# Editing a minibinder against antibiotic biosynthesis monooxygenase

Target, antibiotic biosynthesis monooxygenase from Fimbriiglobus ruber: MFVSGITATAEDGSIVGQGDPDAKATQALKNIEVDRHLDSHACHAEVIRYKIAEGWEPAFEDAYRQAQTYLAKLPHCLGYELTRCLKESNRYVLLIRWESVDGHMKGFRGSPAFQPFVALIAPFFKQIEEMEHYEPTGIELTKAA

Starting minibinder, 63 residues: SSEEEMLRIFNKLQLILSSLENKADEEDDEEAKKIVERLQKILYDAMREFFGEEEFDDFVEKF

A model of the two together, with the target as the first chain:
């Protein structure tokens, strides 16, 4: 538990380690120990592949443009991206990165955001070709532009 | 087809309800929130019946 009062954030919004190197090192070690309790905290990717009926692509993208507002509100959603196949412009992949299994299952599915999100994409649900969940392998790199 | 027409109607209605929900949230309009939530439930149940309850529930559970 921690208390707010400086610029670095702790559990209750308190600022940690302002101007004190020993306090920063202590907080970093505490964060590492929290990460090592990963049973329900392991991050994962949700991947959904669509083949959209021809002529429905604008409506599909409009639905997701609106649905993303529900994901954007969720602190446990680390990011998302809807991509369209270069070769077949009616094929899409949605990637959602979840901070943890609990963040996904309790934070999203148990929240008031879940039903409105699902409702927006429901007209397209029979056009899902694949929906699966993937754990990171650690093999990744993002290079700065 | 009548199935395609219903899909178009559901798509448009969901966009409208979502926009109204976002506006009610932005304005902190609690009465509007309650009305929108009631309409969302009605439409959700209608879509569930239209697609088939078992198939729709399976879709929801995978997400």
């Amino acid at each position: 538990m921690f208390v707010s009062g400086i610029t670095a954030t702790a559990e209750d919004g308190s600022i940690v380690g302002q101007g004190d190197p020993d306090a920063k090192a202590t907080q970093a070690l505490k964060n590492i120990e929290v990460d090592r309790h990963l049973d329900s905290h392991a991050c994962h990717a949700e991947v959904i592949r669509y083949k959209i009926a021809e002529g429905w692509e604008p409506a599909f993208e409009d639905a997701y443009r609106q649905a993303q507002t529900y994901l954007a509100k969720l602190p446990h959603c680390l990011g998302y991206e809807l991509t369209r196949c270069l070769k077949e412009s009616n094929r899409y992949v949605l990637l959602i990165r979840w901070e943890s299994v609990d963040g996904h299952m309790k934070g999203f599915r148990g929240s008031p955001a879940f039903q409105p999100f699902v409702a927006l994409i429901a007209p397209f649900f029979k056009q899902i070709e694949e929906m699966e969940h993937y754990e990171p392998t650690g093999i990744e790199l993002t290079k700065a532009a | 087809s009548s199935e395609e027409e219903m899909l178009r109607i559901f798509n448009k209605l969901q966009l409208i309800l979502s926009s109204l929900e976002n506006k009610a949230d932005e304005e902190d309009d609690e009465e509007a929130k309650k009305i929108v939530e009631r309409l969302q439930k009605i439409l959700y149940d209608a879509m569930r019946e239209f697609f088939g309850e078992e198939e729709f529930d399976d879709f929801v559970e995978k997400f």

The site is largely helical. Binder helix 1 runs from target Trp56 past Gln66 and Leu120 to Tyr70 and Lys73. Helix 2 crosses a mostly nonpolar surface around target Ala119 and Ala122, while helix 3 and the binder's tail meet target Phe114, Phe125 and Met131. All structures and outcomes here are computed, with no laboratory measurement behind them.

## Asparagine 11 to phenylalanine, phenylalanine 56 to isoleucine, valine 60 to leucine

Predicted binding under these edits is greatly impaired. Binder residue 11 trades target Pro123 for Ala63 and Leu120. In helix 3, Ile56 loses the old ring's packing against target Ala122 and Phe125, while Leu60 keeps valine's contacts. No single edit can be blamed, and the starting design remains the current lead.

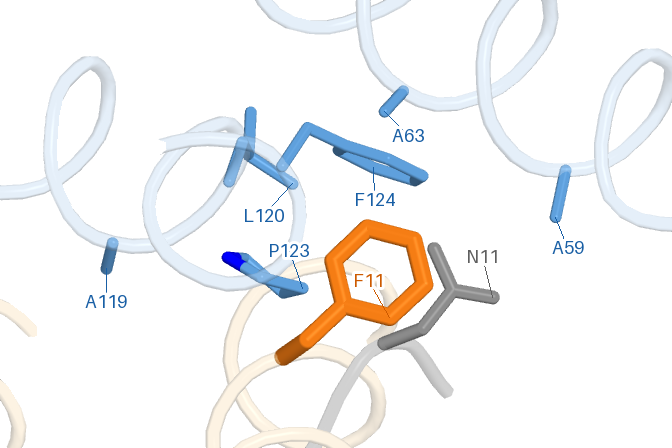
Asparagine 11 to phenylalanine, with the old side chain gray, the new one orange, and target residues including Ala63, Leu120 and Pro123 blue. Dashes in these pictures mark polar contacts in a single prediction; some don't hold up in repeat predictions, and the text doesn't count them.

## Glutamine 14 to valine

For glutamine 14 to valine, computed binding is steady. Either side chain rests against target Ala119 and Leu120, suggesting that this helix 1 position has no need of an amide. The edit is not kept.

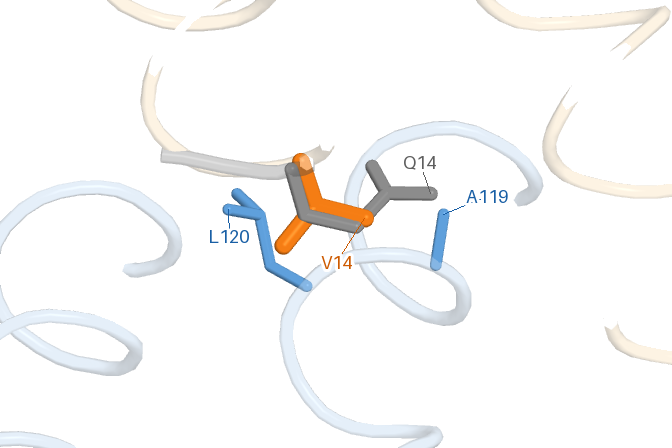
Glutamine 14 to valine beside target Ala119 and Leu120, with the old binder overlaid on the new pose.

## Phenylalanine 59 to histidine

With phenylalanine 59 to histidine, predicted affinity stays about where it was. The smaller, more polar ring in helix 3 retains target Phe125 but releases Val118, Ala122 and Ile128, so that broader packing appears dispensable. The current lead stands.

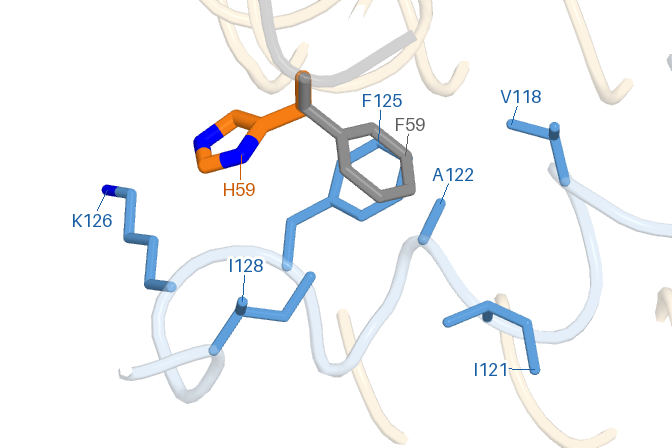
Phenylalanine 59 to histidine among target Val118, Ala122, Phe125 and Ile128.

## Arginine 8 to glycine, asparagine 11 to lysine, tyrosine 44 to proline

These edits are expected to make a much looser binder than the current lead. Binder Gly8 only grazes target Trp56, Lys11 spreads over target Trp56, Pro123 and Phe124, and residue 44 moves from target Gln115 to Ala119. The whole pose shifts. Glycine and proline both tend to destabilize helices, which may contribute, and the edits are dropped.

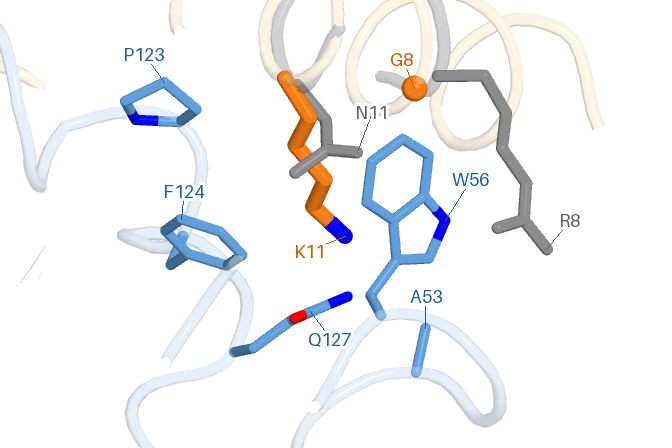
Asparagine 11 to lysine and arginine 8 to glycine near target Trp56, Pro123 and Phe124, with the old binder overlaid on the new pose.

## Glutamine 40 to tyrosine

Modelled binding under this edit is severely impaired. Gln40, in binder helix 2, only brushes target Tyr70 and Pro116, whereas tyrosine hydrogen-bonds to the first and lies against the second. However, binder Leu15 loses target Asp62, Gln66 and Leu120. The bulky ring may gain its contacts at the expense of helix 1, and it is discarded.

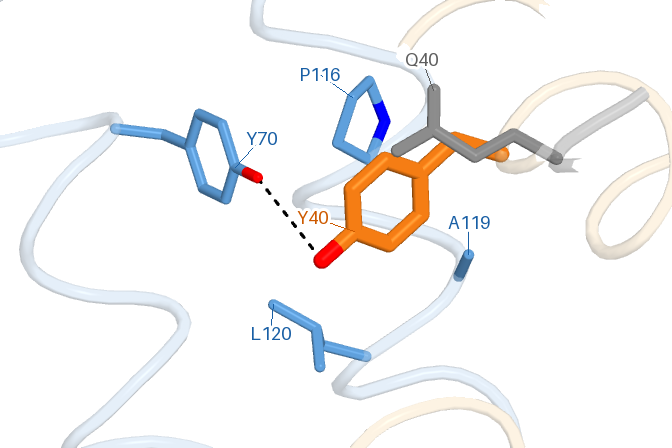
Glutamine 40 to tyrosine beside target Tyr70 and Pro116.

## Leucine 15 to isoleucine

For leucine 15 to isoleucine, predicted binding is higher. This helix 1 residue keeps target Asp62 and exchanges Gln66 and Leu120 for Ala63. New hydrogen bonds link binder Asn11 to the backbone of target Ala59, and binder Asn22 to target Thr69. Isoleucine branches closer to the backbone than leucine, a shape that may seat the helix better. This design becomes the current lead.

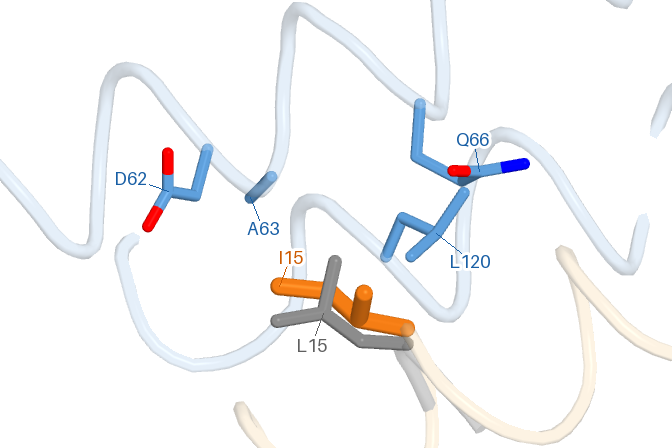
Leucine 15 to isoleucine among target Asp62, Ala63, Gln66 and Leu120.

## Glutamate 21 to leucine, phenylalanine 59 to tryptophan, phenylalanine 63 to valine

With these edits, computed affinity falls sharply. Binder Leu21 cannot make glutamate's hydrogen bond to target Tyr70. Binder Trp59 adds target Ile121, while the terminal Val63 gives up target Ile48 and Ile121. Binder Ser18 also loses its bond to target Tyr70, so neglect of that hydroxyl is one possible cause. None of the edits is kept.

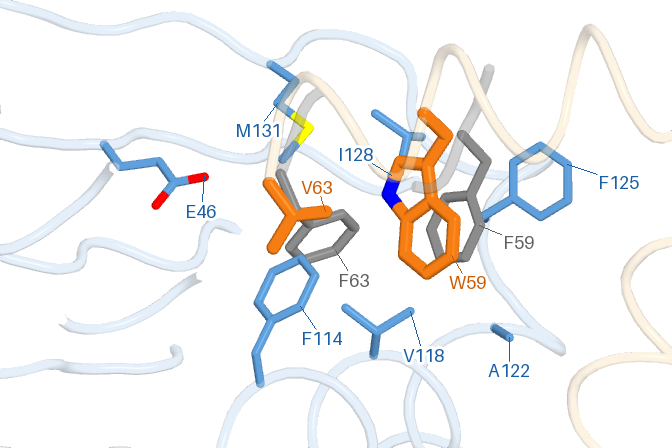
Phenylalanine 63 to valine and phenylalanine 59 to tryptophan near target Phe114, Phe125 and Met131.

## Phenylalanine 63 to isoleucine

This edit is expected to make the binder neither tighter nor looser. Isoleucine retains target Phe114, Met131 and the backbone hydrogen bond to His104, but leaves Ile48, Phe117, Val118 and Ile121. A smaller hydrophobe apparently suffices at the tail. The current lead is unchanged.

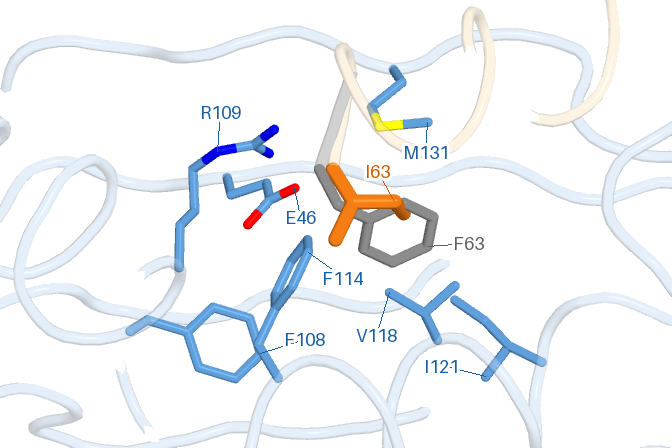
Phenylalanine 63 to isoleucine near target Phe114, Val118 and Met131.

## Glutamate 4 to aspartate

Predicted binding under glutamate 4 to aspartate is preserved. The shorter acid, early in helix 1, still leans on target Trp56. The current lead keeps its glutamate.

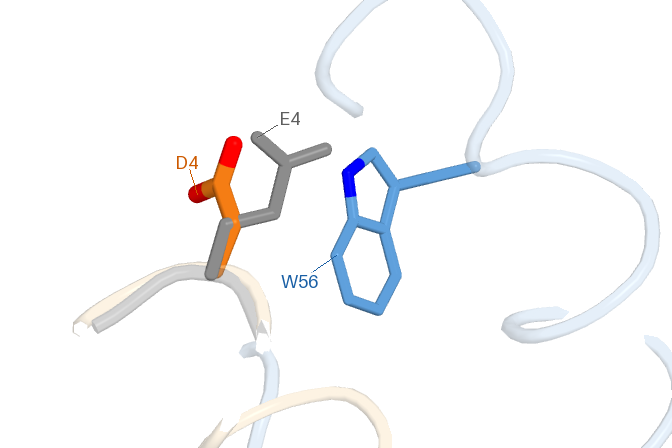
Glutamate 4 to aspartate beside target Trp56.

## Asparagine 11 to alanine, aspartate 58 to serine, lysine 62 to serine

For these edits, modelled binding is far lower. Binder Ala11 meets target Pro123 and Phe124 but loses the hydrogen bond to Ala59. Farther along helix 1, the hydrogen bond to target Thr69 and the salt bridge to Lys73 disappear. Binder residues 58 and 62 make little or no contact before or after, which casts suspicion on position 11 without isolating it. The design is set aside.

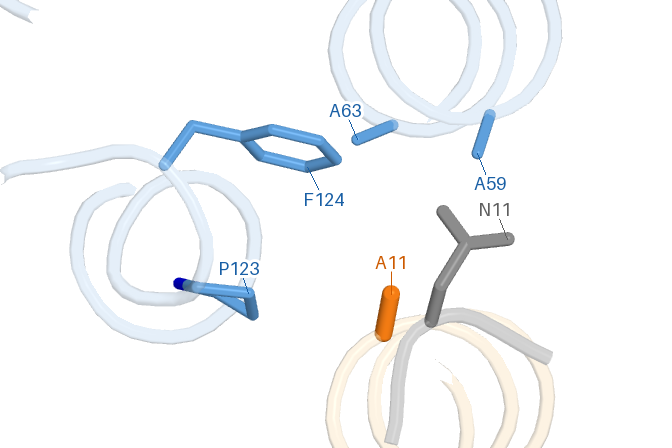
Asparagine 11 to alanine near target Ala59, Pro123 and Phe124.

## Leucine 7 to phenylalanine

With leucine 7 to phenylalanine, predicted affinity falls steeply. Both side chains touch target Trp56, but binder Asn11 now loses its hydrogen bond and Ile15 parts from target Asp62 and Ala63. The larger ring may unseat helix 1, and leucine stays.

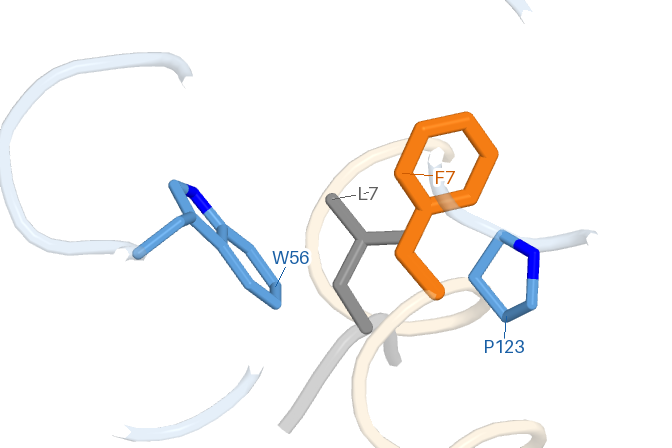
Leucine 7 to phenylalanine beside target Trp56 and Pro123.

## Tyrosine 44 to threonine

This edit is expected to give a looser binder than the current lead. Tyrosine reaches from helix 2 to target Gln115, whereas threonine only skims Gln115 and Ala119, probably because it is too short. Binder Asn11 and Ile15 suffer the same losses as in the previous design. Tyrosine is retained.

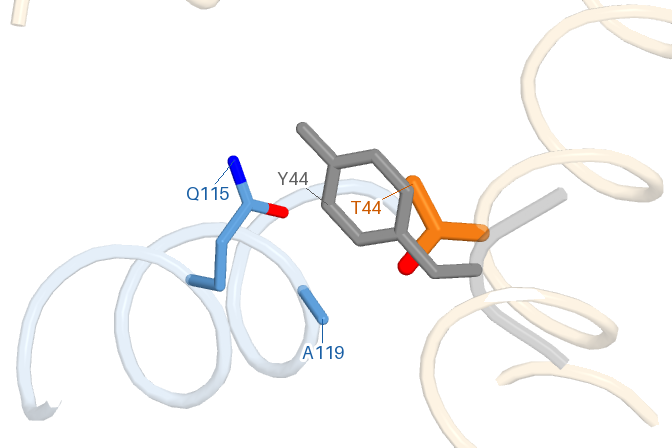
Tyrosine 44 to threonine near target Gln115 and Ala119.

## Serine 19 to threonine, asparagine 22 to tyrosine, phenylalanine 56 to tryptophan

Computed binding under these edits is strongly impaired. Binder Thr19 and Tyr22 find no lasting partner, forfeiting a light touch on target Gln66 and the hydrogen bond to Thr69. Binder Trp56 adds target Val118 to Ala122, which apparently cannot offset the losses along helix 1. The current lead stands.

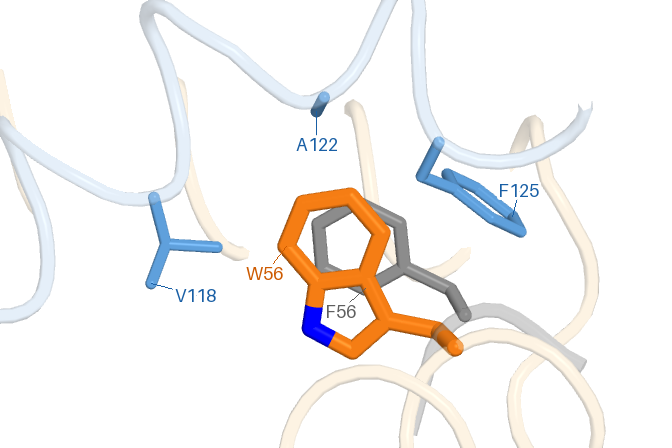
Phenylalanine 56 to tryptophan near target Val118, Ala122 and Phe125.

## Phenylalanine 51 to valine, glutamate 55 to serine, lysine 62 to tyrosine

For these edits, predicted binding is much lower. Binder residues 51 and 55 both lose target Phe125, and serine cannot sustain the salt bridge to target Lys126. Binder Tyr62 gains packing against target Met131 and a hydrogen bond to Glu132. Uncovering target Phe125 may outweigh those gains, though the effects cannot be separated. The edits are dropped.

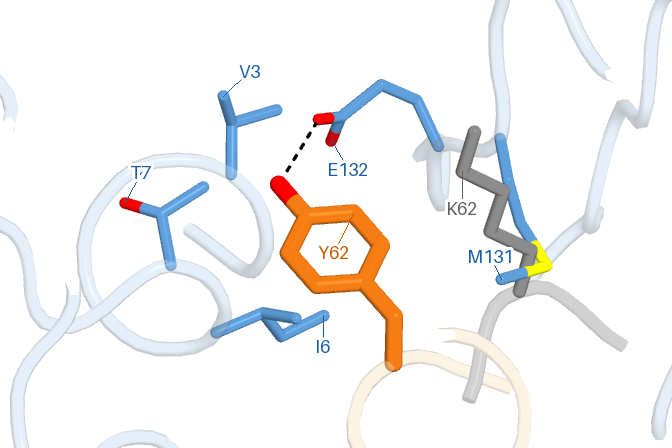
Lysine 62 to tyrosine near target Met131 and Glu132, with the old binder overlaid on the new pose.

## Glutamine 14 to alanine, aspartate 25 to glutamate, phenylalanine 59 to tyrosine

With these edits, modelled affinity rises. Binder Ala14 still covers target Ala119 and Leu120, and the longer Glu25 keeps the salt bridge to target Lys73. Binder Tyr59 holds target Phe125 but leaves Val118, Ala122 and Ile128 for Lys126, whose salt bridge passes from binder Glu55 to Glu3.

Binder Ile15 also gains target Leu120, and binder Asn22 bonds to target Gln66. A small residue at 14 may let helix 1 settle closer, but no edit can be credited alone. This design becomes the current lead.

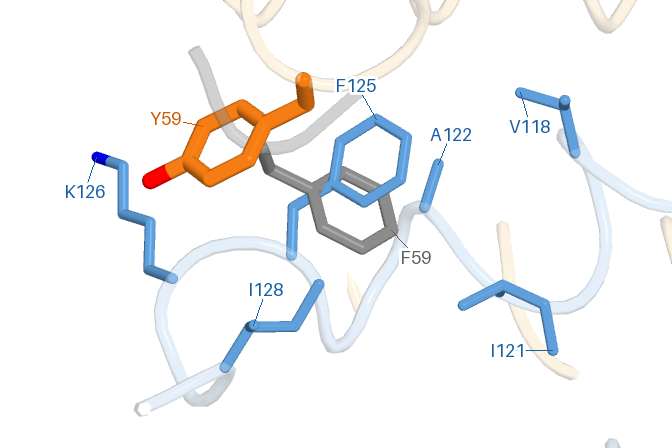
Phenylalanine 59 to tyrosine near target Val118, Phe125 and Lys126.

## Aspartate 57 to valine, valine 60 to isoleucine, glutamate 61 to tryptophan

These edits are predicted to make a looser binder. In helix 3, residue 57 loses target Pro21, Ile60 adds target Val118, and residue 61 moves from target Ala25 to Ala28. The backbone hydrogen bond to target Arg109 passes from binder residue 60 to 61, and binder Phe63 loses target Phe114. The added bulk may displace the tail, and the edits are not kept.

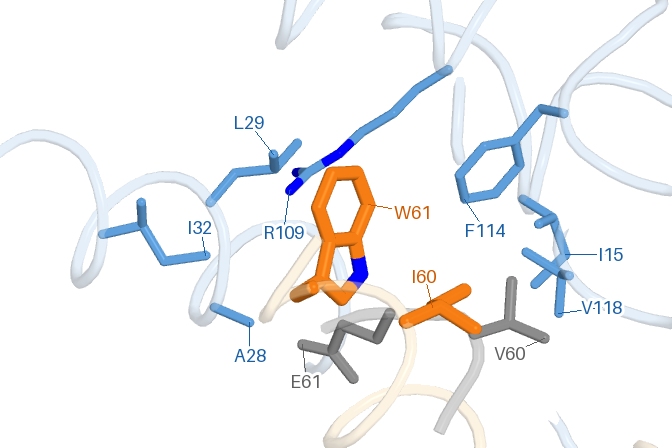
Valine 60 to isoleucine and glutamate 61 to tryptophan near target Ala28, Arg109, Phe114 and Val118.

## Leucine 43 to methionine, glutamate 61 to aspartate, phenylalanine 63 to methionine

Computed binding under these edits is preserved. Binder residue 43 still hardly reaches target Ala119, and Asp61 trades target Ala25 for a backbone hydrogen bond to Arg109. Flexible Met63 keeps the tail's backbone bonds and lies against target Phe117, Val118, Phe125 and Met131, again suggesting that a ring is optional. The current lead is unchanged.

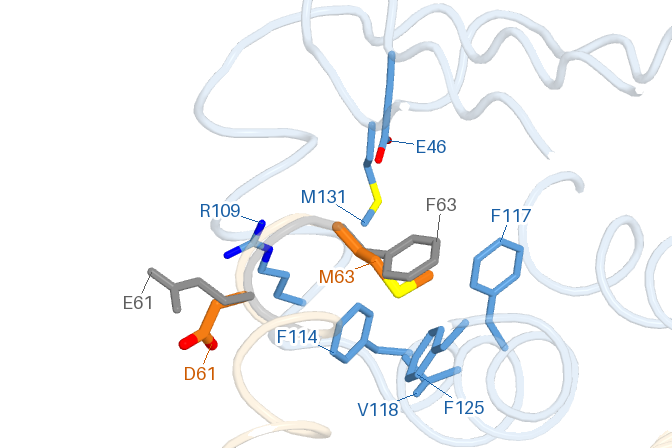
Phenylalanine 63 to methionine and glutamate 61 to aspartate near target Arg109, Phe117 and Met131.

## The final design and what the target wants

The best design carries leucine 15 to isoleucine, glutamine 14 to alanine, aspartate 25 to glutamate and phenylalanine 59 to tyrosine. Its predicted binding is far better than the starting design's, and its interface is modelled with confidence.

Final sequence: SSEEEMLRIFNKLAIILSSLENKAEEEDDEEAKKIVERLQKILYDAMREFFGEEEFDDYVEKF

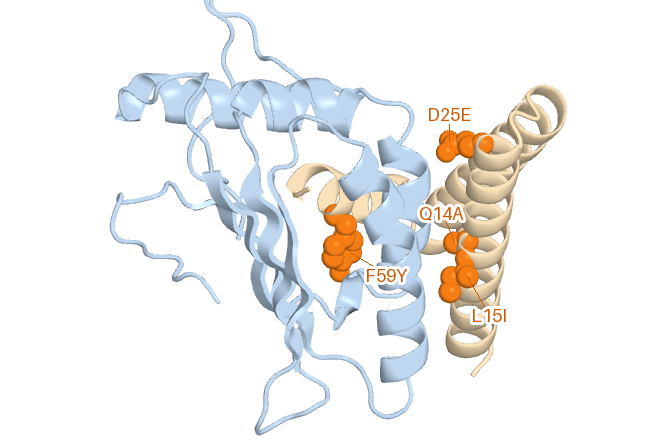
The final complex, with the target pale blue, the binder pale orange and the changed side chains as orange spheres.

The predictions favor a closely seated helix 1. That means isoleucine at binder position 15, the only edit to help in isolation, while a small side chain suffices at 14. They also favor polar partners for the target's Gln66, Tyr70 and Lys73, supplied by binder Ser18, Glu21, Asn22 and an acid at 25. Binder Asn11 seems worth keeping, although its replacements all come with other edits.

On the target's nonpolar surface from Phe114 to Phe125, the favored designs keep binder Tyr44 and the hydrophobic Met47, Phe51, Phe56 and Val60. Binder position 59 accepts phenylalanine, histidine or tyrosine, and 63 accepts phenylalanine, isoleucine or methionine.

The predictions argue against aromatic bulk at binder positions 7 and 40, a short side chain at 44 and, less certainly, glycine or proline within the helices. Above all, they disfavor a local gain in contact that costs helix 1 its fit.